# Minibinder changes against a DUF5615 domain-containing protein

Target, DUF5615 domain-containing protein: MRQKIRFCADEHVAKAVVRGLRQRGVDVLTVLEAGMLGAPDEEHVRRARNEGRVIFTQDDDFLRLHAAGVDHRGIVYAPQQTPVSDIIRGLMLIHQVLDAEEMYGQIEFL

Starting binder: MRSKEEKIKYIKIYIEIIIELTIYLPEAKKAEDDDGDGDSEESEHYEYRMQMYMRLLFKALEKLGELMKELD

Predicted structure:
């Protein structure tokens, strides 16, 4: 069975990215909406994992958590200077091509 | 089960990914060739992005093949 990817965005992600994805029908939850503002990155990863969400982040601390073996349902990373349009395009491509199961434990770089 | 219109939508998207990869391959090759030092952060990022597009391409081709079987 194919499950569509659902995202979780950290607090540094521009509101325009979140709005753009939602306008295109993509399920995105922010750290603020999850009540996780100020929580350690490890807690953000744990909550995203438990909810079956792929993390979108521009914070390379999440790359270090992946390298340390922290379990997750997928991470998509973009550098801080990546234009909003490029972020939305990359996340839409991932959402269209990959199922949630296919992102498990994987990192994709925009 | 996807509708015929939805299958055609995804076929178009998969074809568009192939076209985009063709456009971006010269950019990734240029970064690799320019590097003299091969290990710059900018060069590594292009390589990771190219790898991401290649994974999406191969997955899209796989899923395109499945969709075409369903149309027949």
């Amino acid at each position: 069975m194919r499950q569509k990817i659902r995202f979780c965005a950290d607090e540094h992600v521009a509101k325009a990215v979140v709005r753009g994805l939602r306008q295109r029908g993509v399920d995105v939850l922010t750290v603020l909406e999850a009540g996780m503002l100020g929580a350690p990155d490890e807690e953000h990863v744990r909550r995203a994992r438990n909810e079956g969400r792929v993390i979108f982040t521009q914070d390379d601390d999440f790359l270090r958590l992946h390298a340390a073996g922290v379990d997750h349902r997928g991470i998509v990373y973009a550098p801080q200077q990546t234009p909003v349009s490029d972020i939305i395009r990359g996340l839409m491509l991932i959402h269209q091509v990959l199922d949630a199961e296919e992102m498990y434990g994987q990192i994709e770089f925009l | 089960m996807r509708s015929k219109e939805e299958k055609i939508k995804y076929i178009k998207i998969y074809i568009e990914i192939i076209i985009e990869l063709t456009i971006y391959l010269p950019e990734a090759k240029k970064a690799e060739d320019d590097d003299g030092d091969g290990d710059s952060e900018e060069s590594e990022h292009y390589e990771y992005r190219m790898q991401m597009y290649m994974r999406l391409l191969f997955k899209a081709l796989e899923k395109l093949g499945e969709l075409m079987k369903e149309l027949d």

All structures and binding outcomes described here were predicted by computation, and none was measured.

## The binder's second helix and its surroundings

With Y48F/M52Q introduced, the predicted affinity of the binder for the target fell. Phe48 lay against target Phe109, as the tyrosine had. Met52 had rested on target Glu108 and Leu110, whereas Gln52 kept Glu108 and exchanged Leu110 for Phe109. These modest differences did not clearly explain the decline, and the starting design remained the parent sequence.

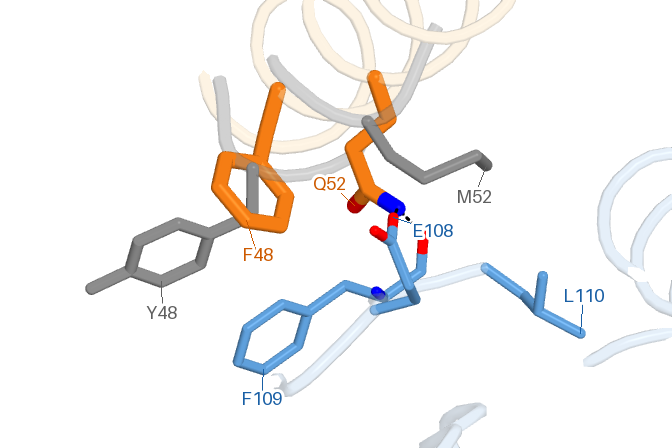
Y48F/M52Q near target Glu108, Phe109 and Leu110, with old side chains in gray, new ones in orange and target residues in blue. Dashes in these pictures mark polar contacts in a single prediction; some don't hold up in repeat predictions, and the text doesn't count them.

When L56K was introduced into the parent sequence, modelled binding declined. Leu56 had sat in a hydrophobic patch formed by target Leu93, Ile94, Val97 and Leu98. The lysine lost Ile94 and formed a salt bridge with target Glu108. The binder also shifted, its Lys63 giving up a hydrogen bond to the target backbone and a salt bridge with target Glu102. The new ion pair probably could not offset the cost of placing a charge among nonpolar side chains.

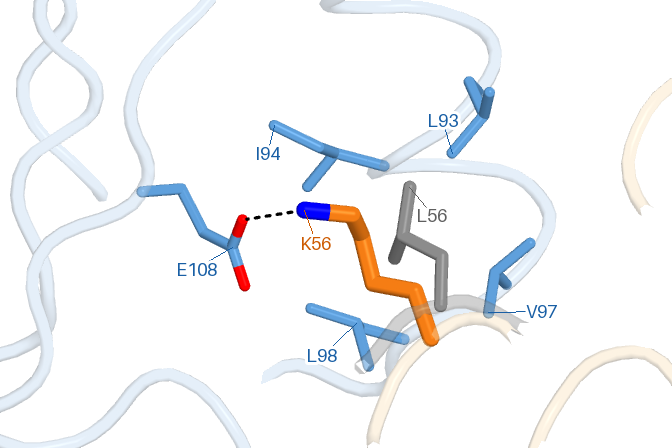
L56K beside target Leu93, Ile94, Val97, Leu98 and Glu108.

Note on I17A/M52K/L56I: predicted binding stayed about the same. Ala17 only grazed target Val97, which Ile17 had pressed against, and Lys52 made little contact. Ile56 retained target Val97 and Leu98 but lost Leu93 and Ile94. A new salt bridge between binder Glu27 and target Arg89 may have compensated for the thinner packing. The mutant was not carried forward.

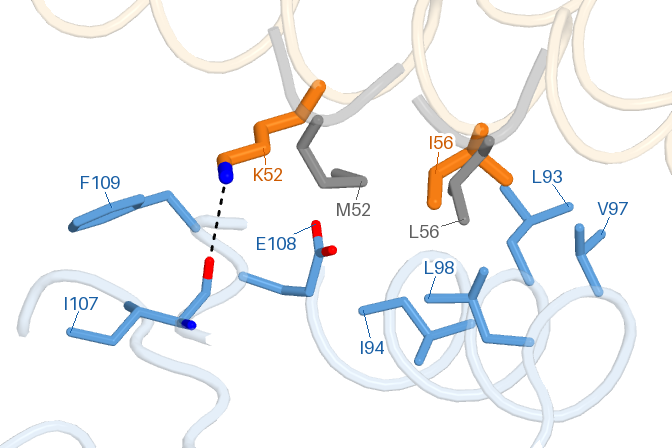
M52K and L56I near target Leu93, Ile94, Val97, Leu98, Glu108 and Phe109.

With K9N introduced, the computed affinity held steady. Neither side chain at this position in the binder's first helix made sustained contact with the target, so the interface had little to gain or lose. Lys9 was retained.

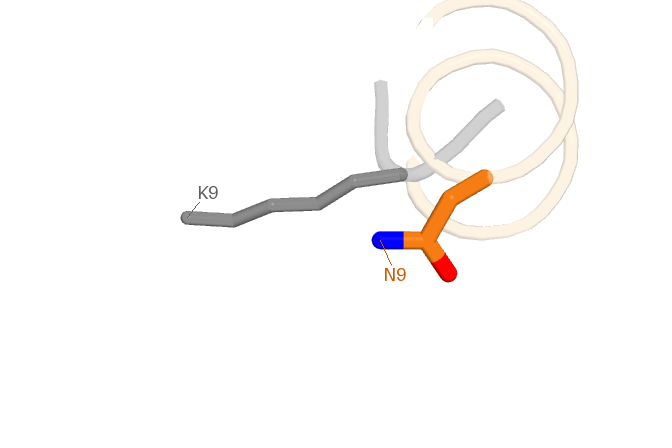
K9N, with the old binder overlaid on the new pose and no target residue near enough to show.

When Y24E/M52E/K59H was introduced, predicted binding declined sharply, and the mutant could not be placed reliably on the target. In the parent sequence, Tyr24 had leaned on and hydrogen-bonded to target Arg89, while Lys59 had covered target Val97 and Leu98 and paired with Glu102. Glu52 may have been repelled by target Glu108, and a mostly neutral histidine would be a poor partner for Glu102, but the changes could not be separated.

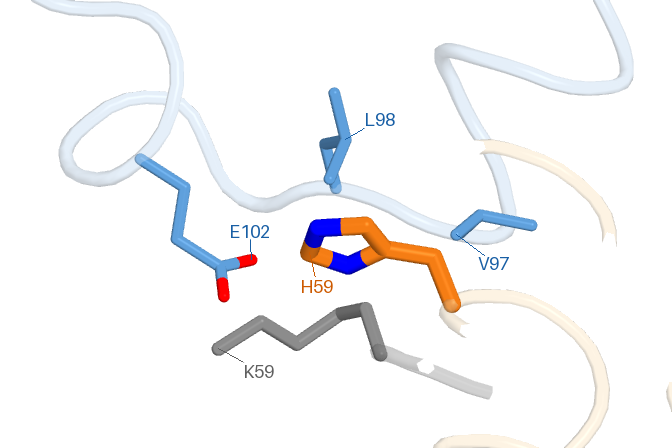
K59H beside target Val97, Leu98 and Glu102.

Note on I13M/Y53F/L56R: modelled binding dropped steeply, leaving no dependable arrangement of the complex. Binder Ile13 had made no lasting target contact, and Tyr53 had rested on target Leu93. Arg56 was the likeliest cause, since, like the earlier lysine, it put a charge where the target offered a hydrophobic patch.

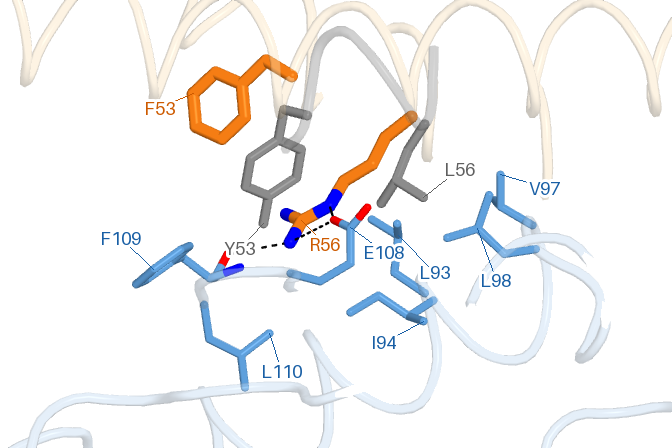
Y53F and L56R near target Leu93, Ile94, Val97, Leu98 and Glu108.

## Around target Arg89

With Y24L introduced, the predicted affinity rose. Leucine kept the tyrosine's packing against target Arg89 but could not form its hydrogen bond, which was evidently dispensable. A compact nonpolar group may have suited the aliphatic stem of the arginine better, although the contacts alone did not account for the gain. This mutant became the parent sequence.

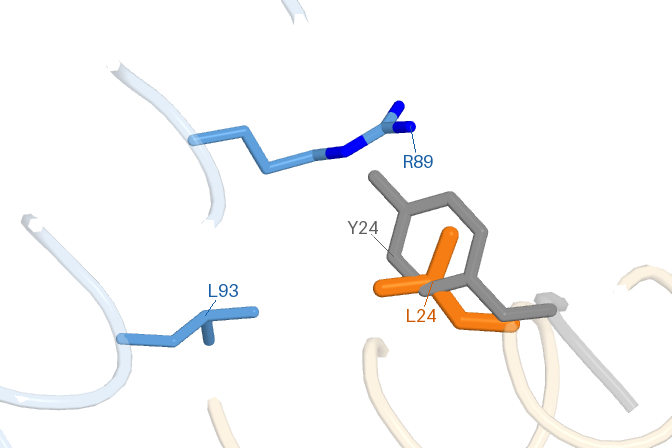
Y24L beside target Arg89 and Leu93, with the old binder overlaid on the new pose.

When R2Y/L24I/R55E was introduced into the new parent sequence, computed binding was essentially unchanged. Binder position 2 stayed clear of the target, and Ile24 lay against target Arg89 as leucine had. Glu55 replaced the salt bridge from Arg55 to target Glu108 with a close approach of like charges, yet no net penalty appeared. The changes were not kept.

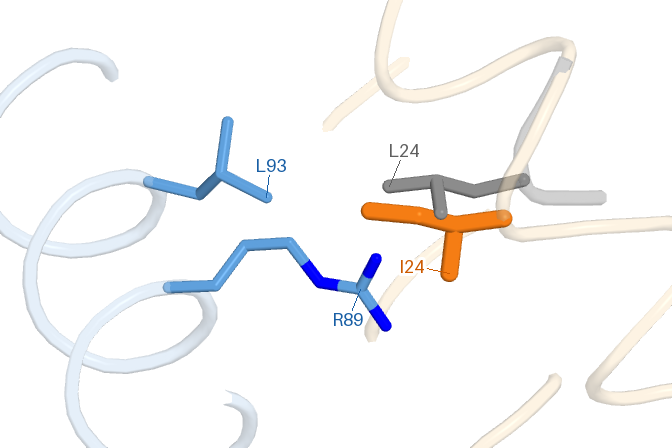
L24I beside target Arg89 and Leu93.

Note on L24M/R55E: predicted binding went down. Met24 kept target Arg89 and also reached Leu93, while Glu55 again faced target Glu108. Because the preceding mutant had tolerated the same charge reversal, repulsion alone seemed an incomplete explanation. The flexible methionine may have fitted less well than a branched side chain, though the mutants also differed at binder position 2.

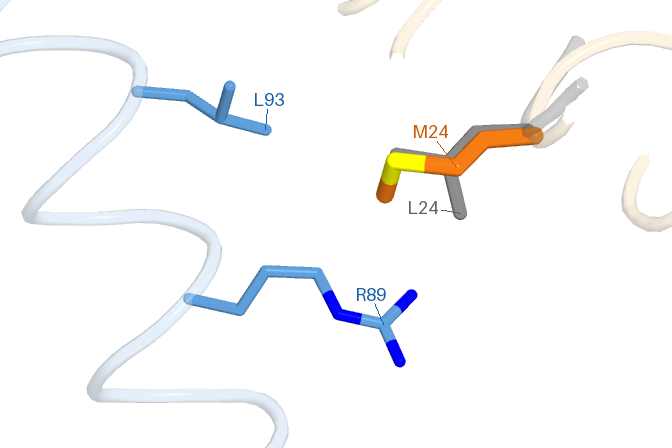
L24M beside target Arg89 and Leu93.

## Target Val97 and the neighboring helical surface

With R55K/A60W introduced, the modelled affinity fell substantially, and no trustworthy binding geometry emerged. Lysine preserved the positive charge with which Arg55 had engaged target Glu108. Ala60, however, had sat directly against target Val97, where there was probably no room for tryptophan. Crowding was the more plausible cause, although neither change was tested alone.

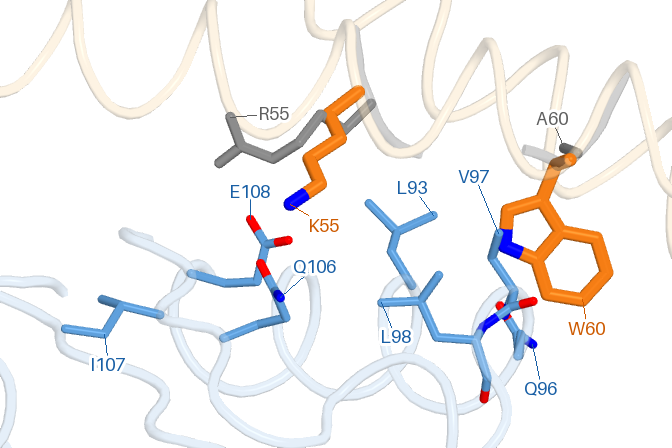
R55K/A60W overlaid on the parent sequence's pose, near target Leu93, Gln96, Val97, Leu98 and Glu108.

When R49I/K63N was introduced, predicted binding held steady. Ile49 took over the arginine's packing against target Leu110. Asn63 merely brushed target Val97, losing the lysine's hydrogen bond to that residue's backbone and its salt bridges with target Asp99 and Glu102. Those links may have been worth little, or were offset by a new hydrogen bond from binder Arg55 to the Glu102 backbone. The parent sequence was retained.

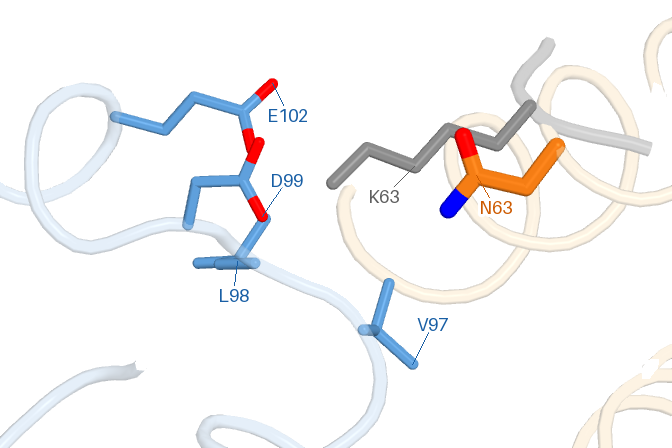
K63N near target Val97, Leu98, Asp99 and Glu102.

Note on Y14A/I17M/E20F: computed binding weakened. Ala14 lost the tyrosine's light touch on target Gln96 and Val97, and Met17 contacted target Leu93 in place of those same residues. Phe20 settled against target Arg89, which Glu20 had only skimmed, while binder Leu24 lost its contact there. The ring may thus have displaced a useful interaction instead of adding one.

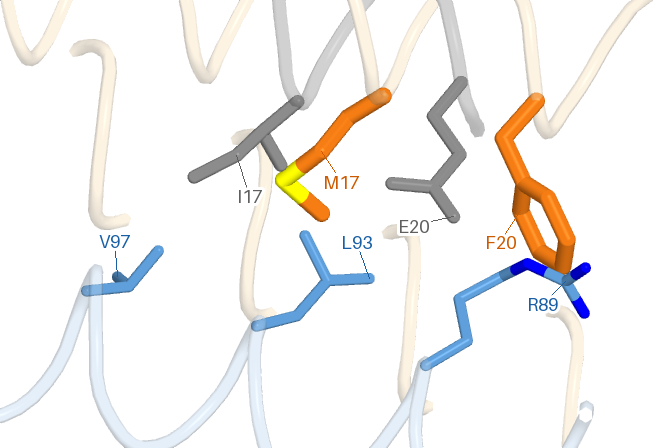
I17M and E20F near target Arg89, Leu93 and Val97, with the old binder overlaid on the new pose.

With Y53F introduced, the predicted affinity was about the same. The phenylalanine touched target Leu93 more lightly than the tyrosine had, suggesting that neither the hydroxyl nor close packing here mattered much. This also made Y53F an unlikely sole cause of the earlier drop with I13M/Y53F/L56R. Tyr53 was kept.

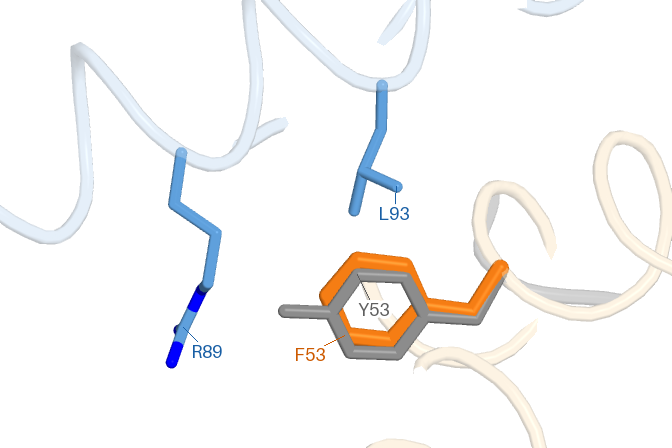
Y53F near target Arg89 and Leu93.

## The target's C-terminal strand and adjacent contacts

When P26G/Y48K/M52T was introduced into the parent sequence, modelled binding improved. Binder position 26 remained out of contact, and Lys48 lay on target Phe109 as the tyrosine had. Thr52 gave up the methionine's contact with target Leu110, but stayed against Glu108 and hydrogen-bonded both to it and to the Phe109 backbone. A short hydroxyl-bearing side chain plausibly suited this exposed strand, though its contribution was not isolated. Binder Ile17 and Glu20 also gained packing against target Leu93, while Lys63 lost its salt bridges. All three changes were carried forward.

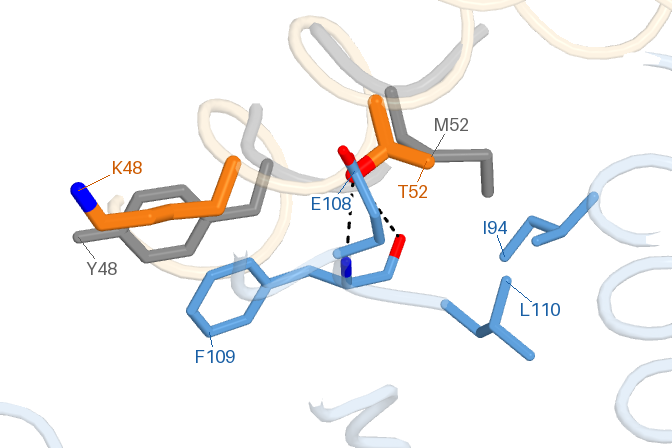
Y48K and M52T near target Ile94, Glu108, Phe109 and Leu110.

Note on Y10R/R49N: predicted binding went up. Binder position 10 had no stable target contact before or after. Asn49 kept the arginine's packing against target Leu110 but moved its hydrogen bond from the backbone of Leu110 to that of Phe109, which binder Thr52 also engaged. The shorter amide may have secured the strand with less loss of flexibility, although an indirect effect of Arg10 could not be excluded. This mutant became the parent sequence.

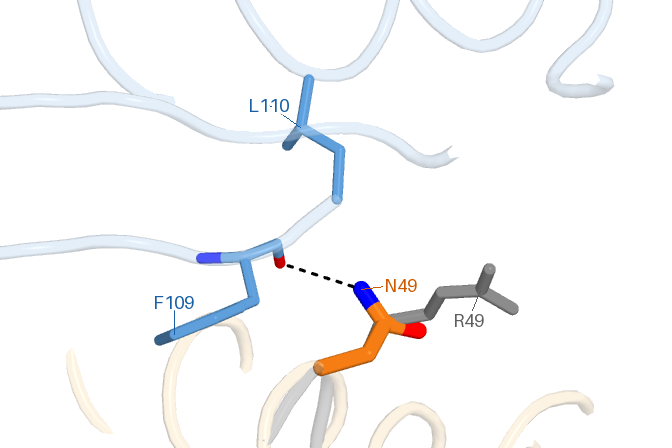
R49N beside target Phe109 and Leu110.

With H45F/T52M/R55K introduced, the computed affinity fell. Phe45 contacted target Phe109 but lost the histidine's packing on Pro79 and its hydrogen bond to the Leu110 backbone. Met52 reached target Ile94 and Leu110 at the expense of the threonine's hydrogen bonds. Lys55 kept the salt bridge with target Glu108, but not the contacts that arginine now made with Leu98 and the Glu102 backbone. Added hydrophobic contact apparently did not replace these polar interactions.

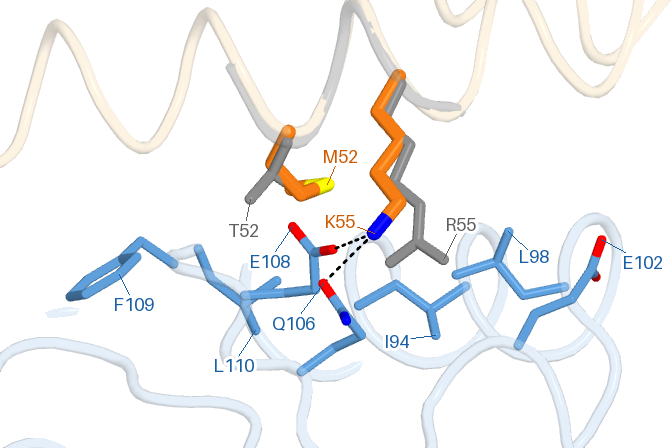
T52M and R55K near target Ile94, Leu98, Glu102, Glu108, Phe109 and Leu110.

## The target's hydrophobic patch and its rim

When K59V was introduced, predicted binding showed little change. Valine preserved the lysine's packing against target Val97 and Leu98 but lost its salt bridge with Glu102. Binder Lys63 took up that pairing, which may explain the tolerance. Lys59 was retained.

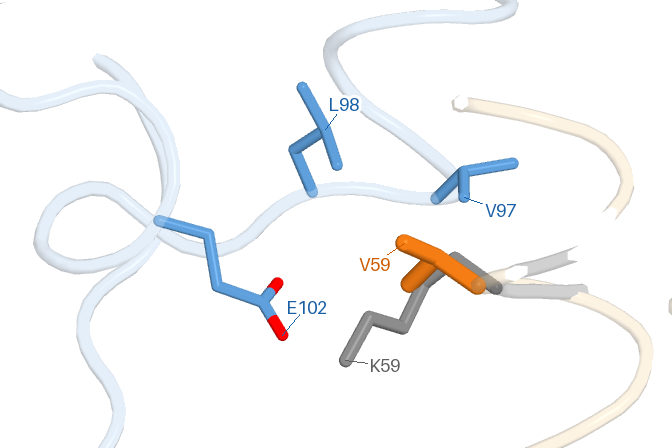
K59V beside target Val97, Leu98 and Glu102.

Note on I17F/L21W/T52I: modelled binding fell sharply, and the binder's position on the target became uncertain. Ile17 had fitted against target Leu93, Gln96 and Val97, with binder Leu21 just reaching Leu93. Aromatic rings at both positions may have overfilled this space, and isoleucine lacked the hydroxyl through which Thr52 had bonded to the target strand. Any of the changes could have contributed.

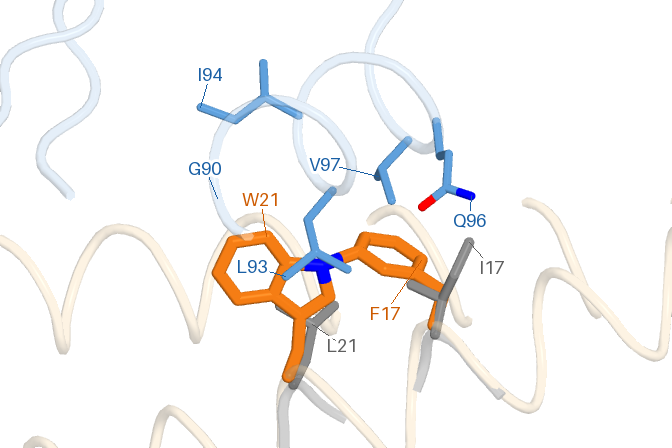
I17F and L21W overlaid on the parent sequence's pose, near target Gly90, Leu93, Ile94, Gln96 and Val97.

With E5Q/K59V introduced, the predicted affinity held steady. Binder position 5 made no persistent target contact as either residue. Val59 again covered target Val97 and Leu98, with binder Lys63 pairing with target Glu102, so the added change seemed neutral. The parent sequence was unchanged.

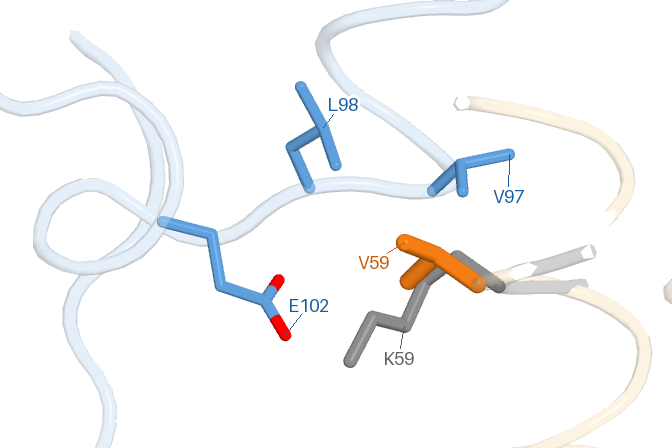
K59V from the E5Q/K59V mutant, beside target Val97, Leu98 and Glu102.

## The resulting interface

The best design carried Y10R/Y24L/P26G/Y48K/R49N/M52T. It was predicted to bind far better than the starting binder, and its interface was modelled with confidence.

Best design: MRSKEEKIKRIKIYIEIIIELTILLGEAKKAEDDDGDGDSEESEHYEKNMQTYMRLLFKALEKLGELMKELD

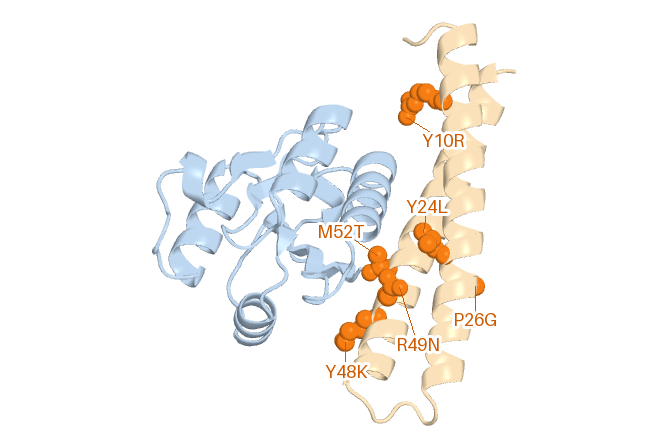
The whole complex, with the target in pale blue, the binder in pale orange and side chains that differ from the start as orange spheres.

The predictions favored moderately sized nonpolar side chains over target Leu93, Ile94, Val97 and Leu98, supplied by binder Ile17 and Leu56, with a small alanine at position 60. Against target Arg89, they favored leucine at binder position 24, and isoleucine appeared acceptable.

Along target Glu108 to Leu110, the favored designs offered hydrogen bonds from binder His45, Asn49 and Thr52, largely to the backbone, while Lys48 covered target Phe109. Binder Arg55 and Lys59 complemented target Glu108 and Glu102, although individual salt bridges could be lost without a net predicted cost.

The predictions argued most directly against a positive charge at binder position 56. On evidence from combined changes only, they also disfavored large aromatic residues at positions 17, 20, 21 and 60, and hydrophobic replacements for the hydrogen-bonding residues at positions 45 and 52.